The target is the G5 domain-containing protein from Patescibacteria group.

Target sequence: MNGILIAPNEEFSLLEALGSVDGEHGYKQELVIKGDRTIPEYGGGLCQIGTTTFRAALRSGLPITQRRNHSYRVVYYEPAGMDATIYNPSPDMRFVNDTGYYILFTTRIEGDDLIFEFYGTKDGREVKIDPDPPAIYNVTSSGEPRYIETDELAPGVKKKVESSHKGADTYFKYTVTYPNGEVKEQDFYSHYVAWPEVWLIGRQPTTTPEVITDDNQNSPPL

Starting binder sequence: GKYEELKKLLSEKGYKKVLEDFEKLKKAFGNAKLEILQIEADEPNNVISLKLILYSPEEKKYYVAFVDIYKMKGTDEVIVHVEKSSNN

Co-folded model of the target and the binder:
């Protein structure tokens, strides 16, 4: 995805933007409009585009119309409560360009980094995120580890295949103050599920009754 | 068991869709055997979160997947989203 032009009053959909880049059609090409870089955003890998887009929209003071957090906390998405997941056709990451100007949304890869940039005209709005970072509450334990027996490991050998994740709720208020003095607020609540640690353990041998076979049918085996 | 628990959380149509998508997952992981390890319902958000383990006998490998089932408002349709999987 080389660049997408977002018209004034247009609702941007990340899934629609990504859908124009299916395996048969290549990347959407847009005329690059010269403007000030408003909010650079940096992330690793291509799997983080939802979170990166959400944070860029927040920092730009744009109205968020759809967002959903990941079901569990991951260190790479810290701070908790400011992540976003996408999956076609839902959930999506959506915002409205209410600036009255065109916004150019671009992505590029530099090494292992995925860089998202919004280019547009600043209109003097101010953004407040409170608390920043988001409040964390209702922390829940991941519980006891889960063990799965397998024949793929020597008896008694253990291998961890999934780390634990604590559960939590998060909250922040997103306040945008417009140049005309109008104030808009959005509340963002996120719920993260607790997940136990998962281990494989090599199956212990069991005692199998010994089968005695002879060529004489007078004495059946035990 | 876990399948009975999952069935109670979904409409008949939604449950059928989930089972169909589980068959697709099994095929994608080398005709894997699939077990549901954990089910967490988030009813206010219309999401059922699952932890799955899949064993591929062809590859002799286990995979752990985090799956969200999104219940679409006003319909019996569901979306099955695999958020993460691991290879071991």

Every structure, contact and change in binding described here is computed by a model that scores predicted interfaces, and none of it has been measured.

The starting design serves as the first running best. Tyr62 lies in the binder's strand 3. What happens to predicted binding with Tyr62Phe, which removes the hydroxyl and keeps the aromatic ring?

Result: This design is less likely to bind, by the model. In the running best, Tyr62 hydrogen-bonds to the target's Thr150 and packs against Thr150 and Leu200. Phe62 keeps both packing contacts and adds Glu152, but the hydrogen bond is gone. The pose also shifts, with the binder's Ser49 gaining a hydrogen bond to target Ser71 and Lys60 losing its packing on Glu152. Losing the hydroxyl's polar partner is a likely reason for the drop. Tyr62 stays.

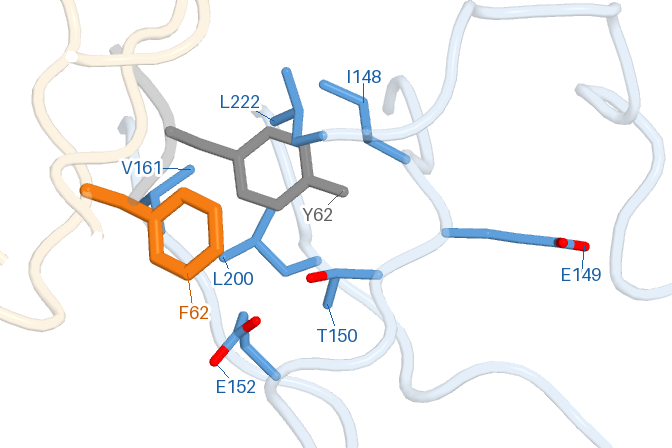
Close-up of Tyr62Phe, with the old side chain in gray, the new one in orange and target residues including Thr150, Glu152 and Leu200 in blue. Dashes in these pictures mark polar contacts in a single prediction; the text counts only contacts that most of the models share.

Asn45 sits in a binder loop. How does the running best respond to Asn45Leu, a polar side chain exchanged for a greasy one of similar size?

Result: The replacement is predicted to be strongly damaging. Asn45 makes only slight contact with the target's Arg68, so little direct contact was at stake. For Leu45 the model settles on no pose reliable enough to read contacts from, so they cannot explain the large drop. One possibility is that an exposed nonpolar side chain suits this loop poorly. Asn45 is kept.

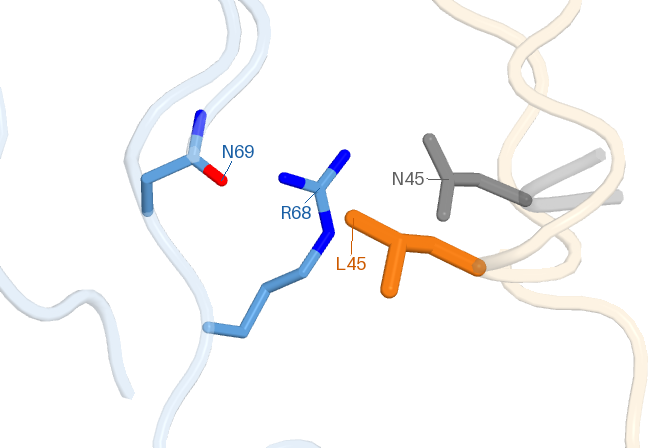
Close-up of Asn45Leu beside target residues Arg68 and Asn69.

Val82 is in strand 4 of the binder. Does Val82Pro, which brings in a rigid ring and removes a backbone N-H, raise or lower computed binding?

Result: Computed binding goes up, and this design becomes the running best. Val82 only grazes the target's Tyr87, whereas Pro82 packs against both Ile39 and Tyr87. The pose shifts: the binder's His81 now packs on target Thr85 and Glu83 on His70, while Val80 loses its backbone hydrogen bond to Tyr87. The added nonpolar contact may outweigh that loss, though the shift makes it hard to isolate one cause.

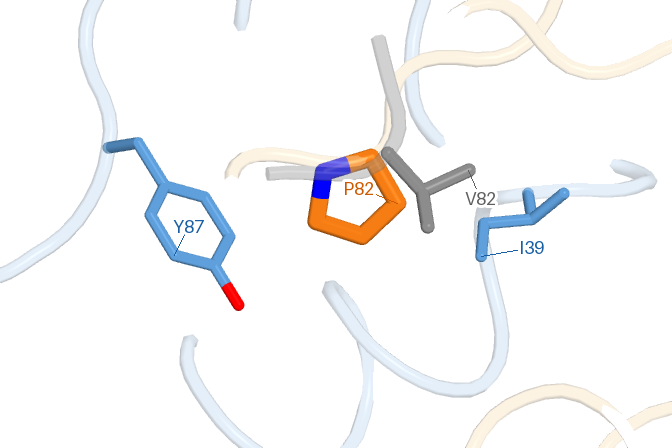
Close-up of Val82Pro with target residues Ile39 and Tyr87.

The running best now carries Pro82. Asn88 is the binder's last residue, in a loop. What does Asn88Gln do, keeping the amide but lengthening the side chain?

Result: Computed binding stays level. Asn88 packs on the target's Val161, and so does Gln88. The extra length brings no new contact, which fits the flat outcome. The running best keeps Asn88.

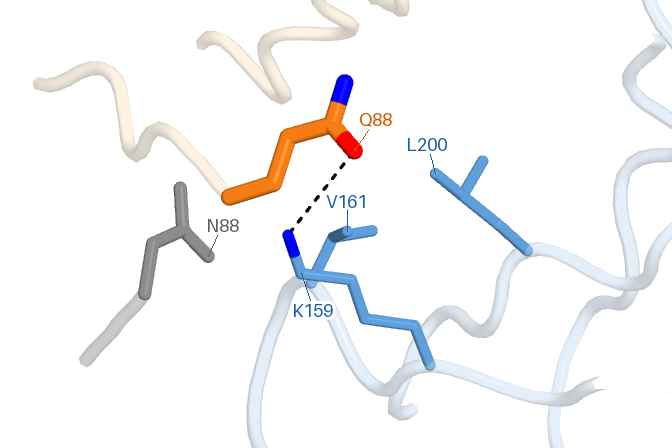
Close-up of Asn88Gln, with the old binder laid onto the new pose, near target residues Lys159, Val161 and Leu200.

Glu83 is in strand 4, next to Pro82. If Glu83Ser trades a long, charged side chain for a small, neutral one, where does the prediction go?

Result: It hardly moves; the replacement is predicted to be tolerated. Glu83 packs on the target's His70, while Ser83 makes only faint contact with Val32, Ser71 and Tyr72. The pose shifts, and the binder's Pro82 gains packing on target Ile33. That gain may offset the lost His70 contact. Glu83 remains in the running best.

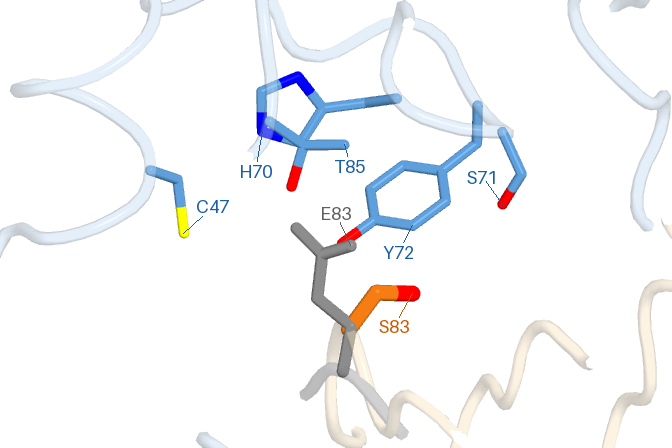
Close-up of Glu83Ser with target residues including His70, Ser71 and Tyr72.

Ser49 is in strand 2. How does the model judge Ser49Lys, which puts a long, positively charged side chain in place of a small one?

Result: This design is less likely to bind, by the model. Ser49 packs on the target's Trp195. Lys49 loses that contact, packs instead on Ser71 and Val193, and hydrogen-bonds to the backbone of His191. The pose shifts too, and the binder's Leu37 loses its backbone hydrogen bond to target Arg146. Lysine's size may be what disturbs the fit here, and its new contacts do not make up for it. Ser49 stays.

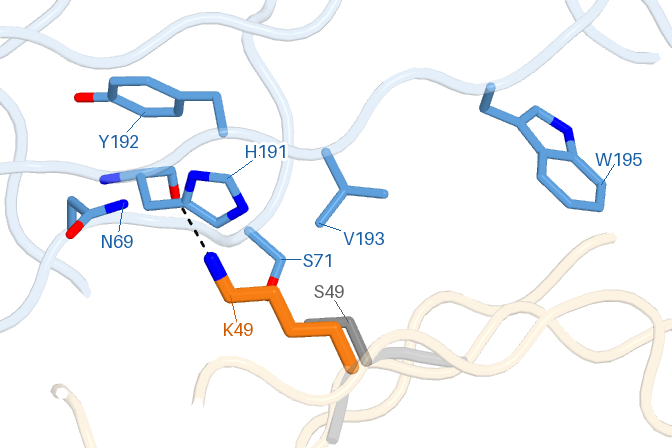
Close-up of Ser49Lys with target residues including Ser71, His191, Val193 and Trp195.

Phe66 is in strand 3. Phe66Tyr keeps the ring and adds a hydroxyl. Is that an improvement, a loss or neither?

Result: Neither, as computed binding is about the same. Phe66 packs on the target's Tyr72, Glu162 and Trp195, and Tyr66 keeps all three contacts while adding a hydrogen bond to Glu162. The pose shifts, and the binder's Glu83 gains a hydrogen bond to target Thr85. Perhaps the cost of stripping water from the new hydroxyl cancels its benefit. The running best keeps Phe66.

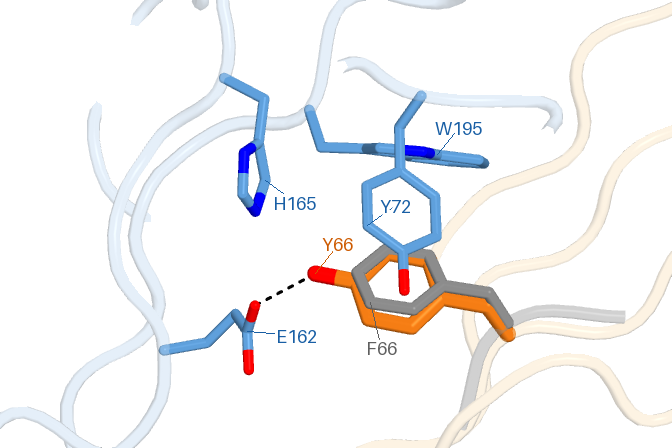
Close-up of Phe66Tyr with target residues Tyr72, Glu162, His165 and Trp195.

Ser85 is in strand 4. What follows from Ser85Ile, a small polar side chain replaced by a branched nonpolar one?

Result: The replacement is predicted to be advantageous, and Ile85 joins Pro82 in the running best. The contacts do not explain why. Neither Ser85 nor Ile85 holds a steady contact with the target, and the binder's His81 even loses its packing on Thr85. Isoleucine generally favors strands, so a steadier strand 4 is possible, but nothing here shows it.

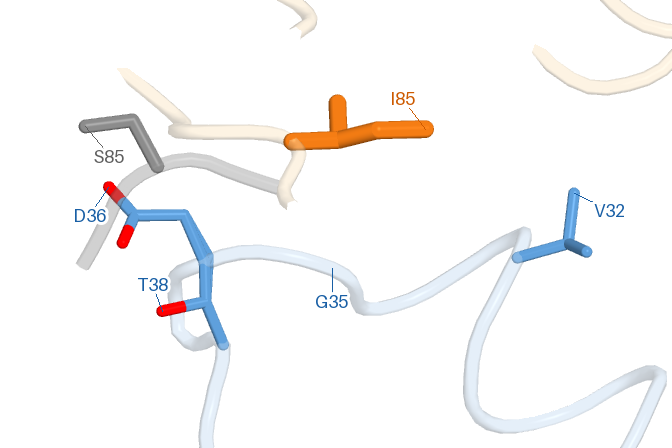
Close-up of Ser85Ile, with the old binder laid onto the new pose, near target residues Val32, Gly35, Asp36 and Thr38.

Return to Tyr62 in strand 3, now on the running best with Pro82 and Ile85. What does Tyr62Asn do, keeping a polar group but giving up the ring?

Result: Computed binding goes down. Tyr62 here hydrogen-bonds to the target's Thr150 and packs on Thr150, Leu200 and Leu222. Asn62 keeps only the packing on Leu200, in a shifted pose. Asparagine can hydrogen-bond, but it is smaller and probably cannot replace tyrosine's combination of ring and hydroxyl. Tyr62 is retained.

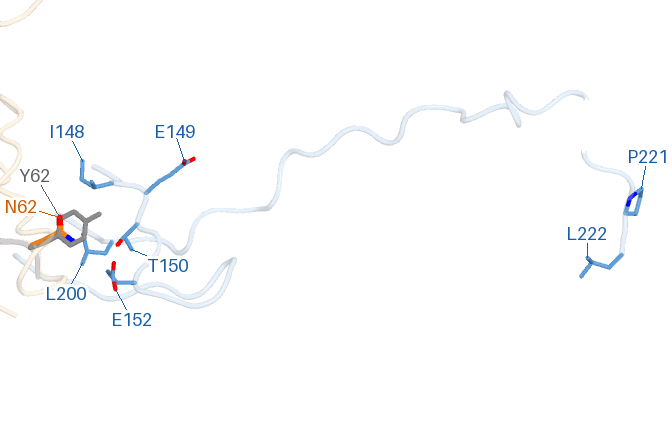
Close-up of Tyr62Asn with target residues including Thr150, Leu200 and Leu222.

Lys51 is in strand 2. Does Lys51Leu, which removes a positive charge and leaves a nonpolar side chain, help or hurt?

Result: It helps, by the model: this design is more likely to bind and becomes the running best, with Leu51, Pro82 and Ile85. Lys51 packs on the target's Trp195 and hydrogen-bonds to the backbone of Pro196. Leu51 gives up the hydrogen bond but packs on both residues. A nonpolar side chain plausibly suits this tryptophan and proline surface better than a charged one.

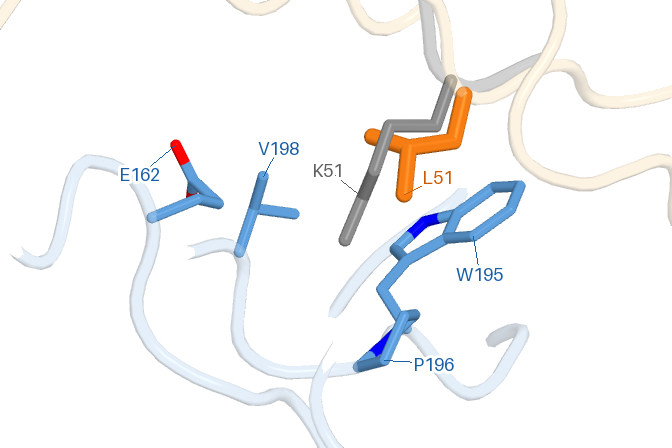
Close-up of Lys51Leu with target residues Glu162, Trp195, Pro196 and Val198.

The same position can be tested with the opposite charge. What does Leu51Glu do to the running best?

Result: The model predicts weaker binding. Glu51 forms a salt bridge with the target's Arg146 and still packs on Trp195, but the Pro196 contact is lost. Nearby, the binder's Leu37 packs on Arg146 instead of Val198, and Phe66 gains packing on His165. The salt bridge apparently does not repay the lost nonpolar contact. Leu51 stays.

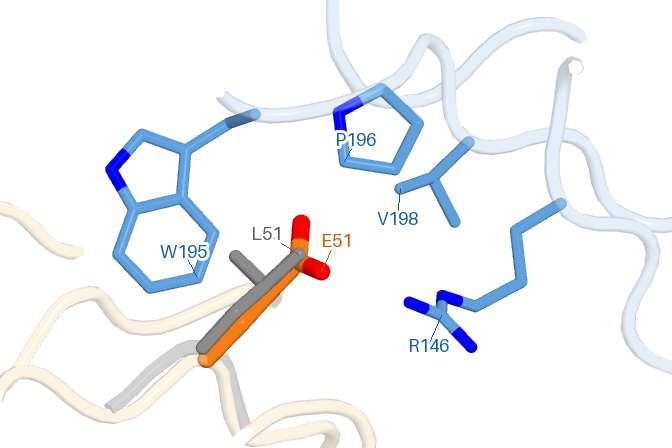
Close-up of Leu51Glu with target residues Arg146, Trp195, Pro196 and Val198.

How much of strand 3's Tyr62 can be cut away? Tyr62Ala leaves only a methyl group.

Result: This design scores below the running best, so the replacement is predicted to be damaging. Tyr62's hydrogen bond to the target's Thr150 and its packing there disappear, leaving Ala62 with Leu200 alone. Elsewhere the binder's Phe29 and Ile85 gain packing on target Ile39, and Phe66 on His165, yet these gains do not rescue the prediction. Lost size and polarity together are a reasonable explanation. Tyr62 stays.

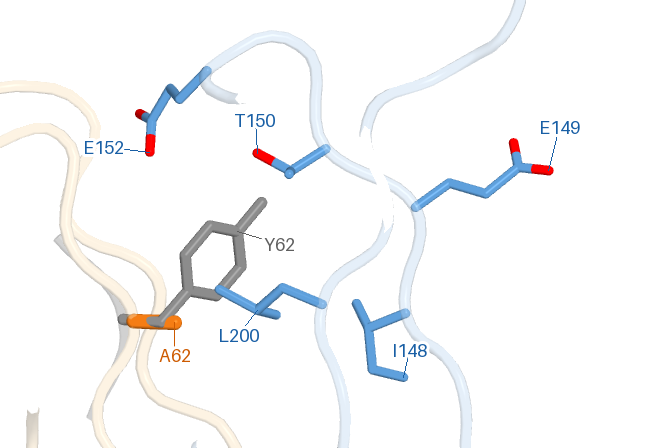
Close-up of Tyr62Ala with target residues Ile148, Glu149, Thr150, Glu152 and Leu200.

His81 is in strand 4. How does the running best take His81Lys, an aromatic ring exchanged for a flexible, charged chain?

Result: With little change; the replacement is tolerated in the prediction. His81 packs on the target's Tyr87. Lys81 keeps that contact and adds a hydrogen bond to Thr85, while the binder's Asn45 gains a backbone hydrogen bond to Arg68. Such exposed polar bonds may add little because water competes for them. His81 is kept.

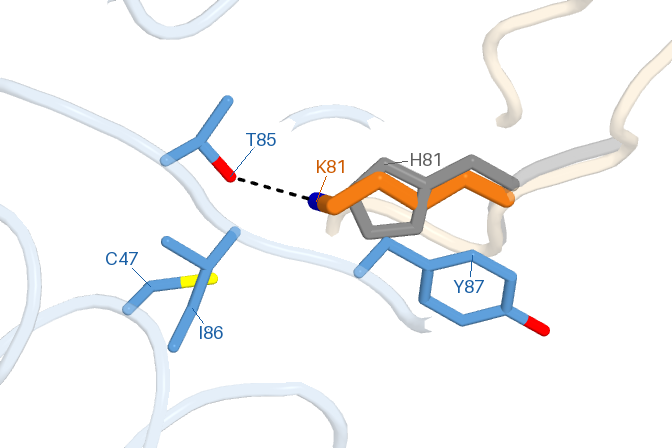
Close-up of His81Lys with target residues Cys47, Thr85, Ile86 and Tyr87.

Phe29 is in a binder loop. Would the larger aromatic ring of Phe29Trp change the prediction?

Result: Not noticeably. Phe29 has no steady contact with the target, and Trp29 only skims Arg37. So slight a contact gives little reason to expect a change, and the running best keeps Phe29.

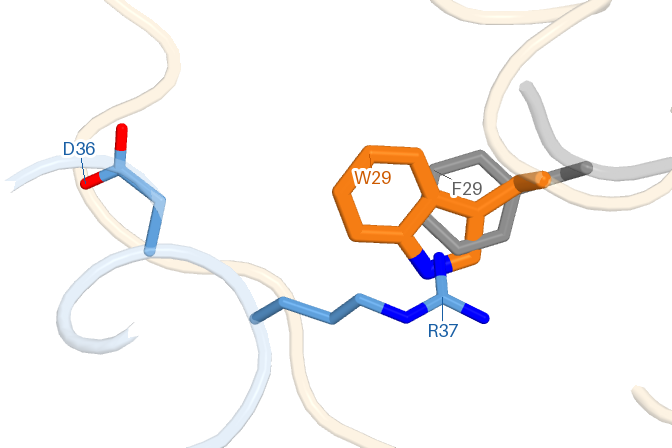
Close-up of Phe29Trp with target residues Asp36 and Arg37.

Met72 is also in a loop. What is the effect of Met72His, which replaces a flexible nonpolar chain with a polar ring?

Result: Computed binding holds steady. Met72 lightly touches the target's Ser90, and His72 has no steady contact. Losing so marginal a touch seems to cost nothing. Met72 remains.

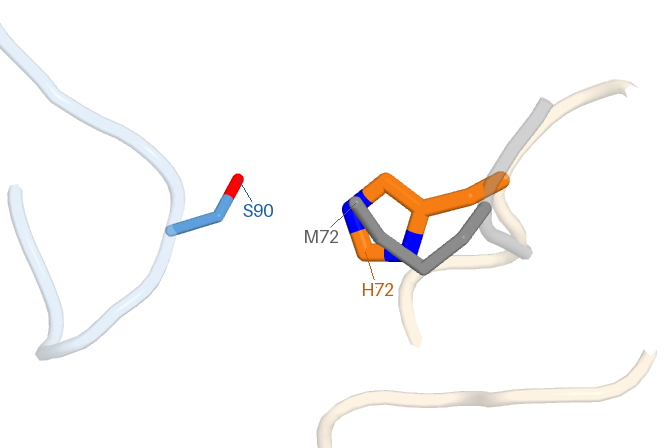
Close-up of Met72His with target residue Ser90.

Leu50 is in strand 2, beside Leu51. Does Leu50Met, one nonpolar side chain for another, shift the balance?

Result: No, the two designs come out about equal. Both Leu50 and Met50 make only slight contact with the target's Trp195, and their similar character fits the level outcome. Leu50 stays.

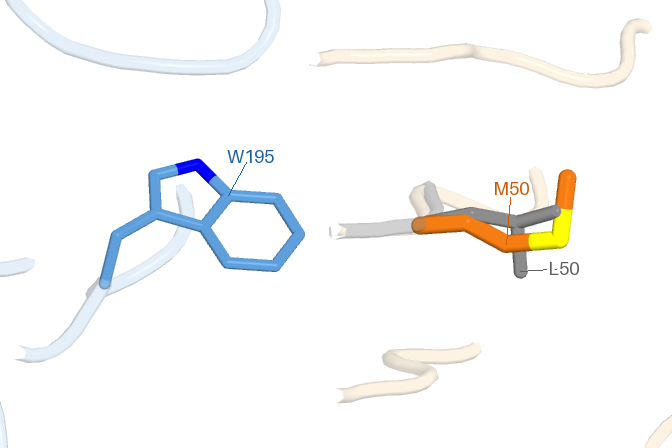
Close-up of Leu50Met with target residue Trp195.

The overall best is therefore the design carrying Lys51Leu, Val82Pro and Ser85Ile, which is predicted to bind far better than the starting design.

Final binder sequence: GKYEELKKLLSEKGYKKVLEDFEKLKKAFGNAKLEILQIEADEPNNVISLLLILYSPEEKKYYVAFVDIYKMKGTDEVIVHPEKISNN

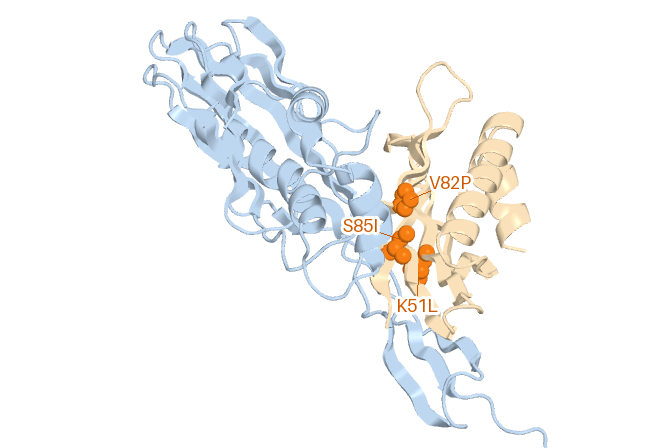
The whole final complex, with the target in pale blue, the binder in pale orange and the side chains that differ from the start as orange spheres.

What does this target want from a binder? The predictions favor tyrosine at position 62, where it meets Thr150 and Leu200: phenylalanine, asparagine and alanine all score worse. At position 51, facing Trp195 and Pro196, they favor nonpolar leucine over lysine or glutamate, even though both charged residues find polar partners. Position 49 favors small serine beside Trp195 over bulky lysine. An aromatic ring suits position 66, with or without a hydroxyl.

In strand 4, proline at 82 and isoleucine at 85 are both favored, though the shifted pose clouds the first reason and contacts do not explain the second. Positions 81, 83 and 88 tolerate the replacements tried. Leucine at loop position 45 is best avoided. The broader lesson is that a new hydrogen bond or salt bridge is not enough by itself: the predictions favor keeping the nonpolar contacts around Trp195 and Pro196, and polar groups where they already have a partner, as Tyr62 does.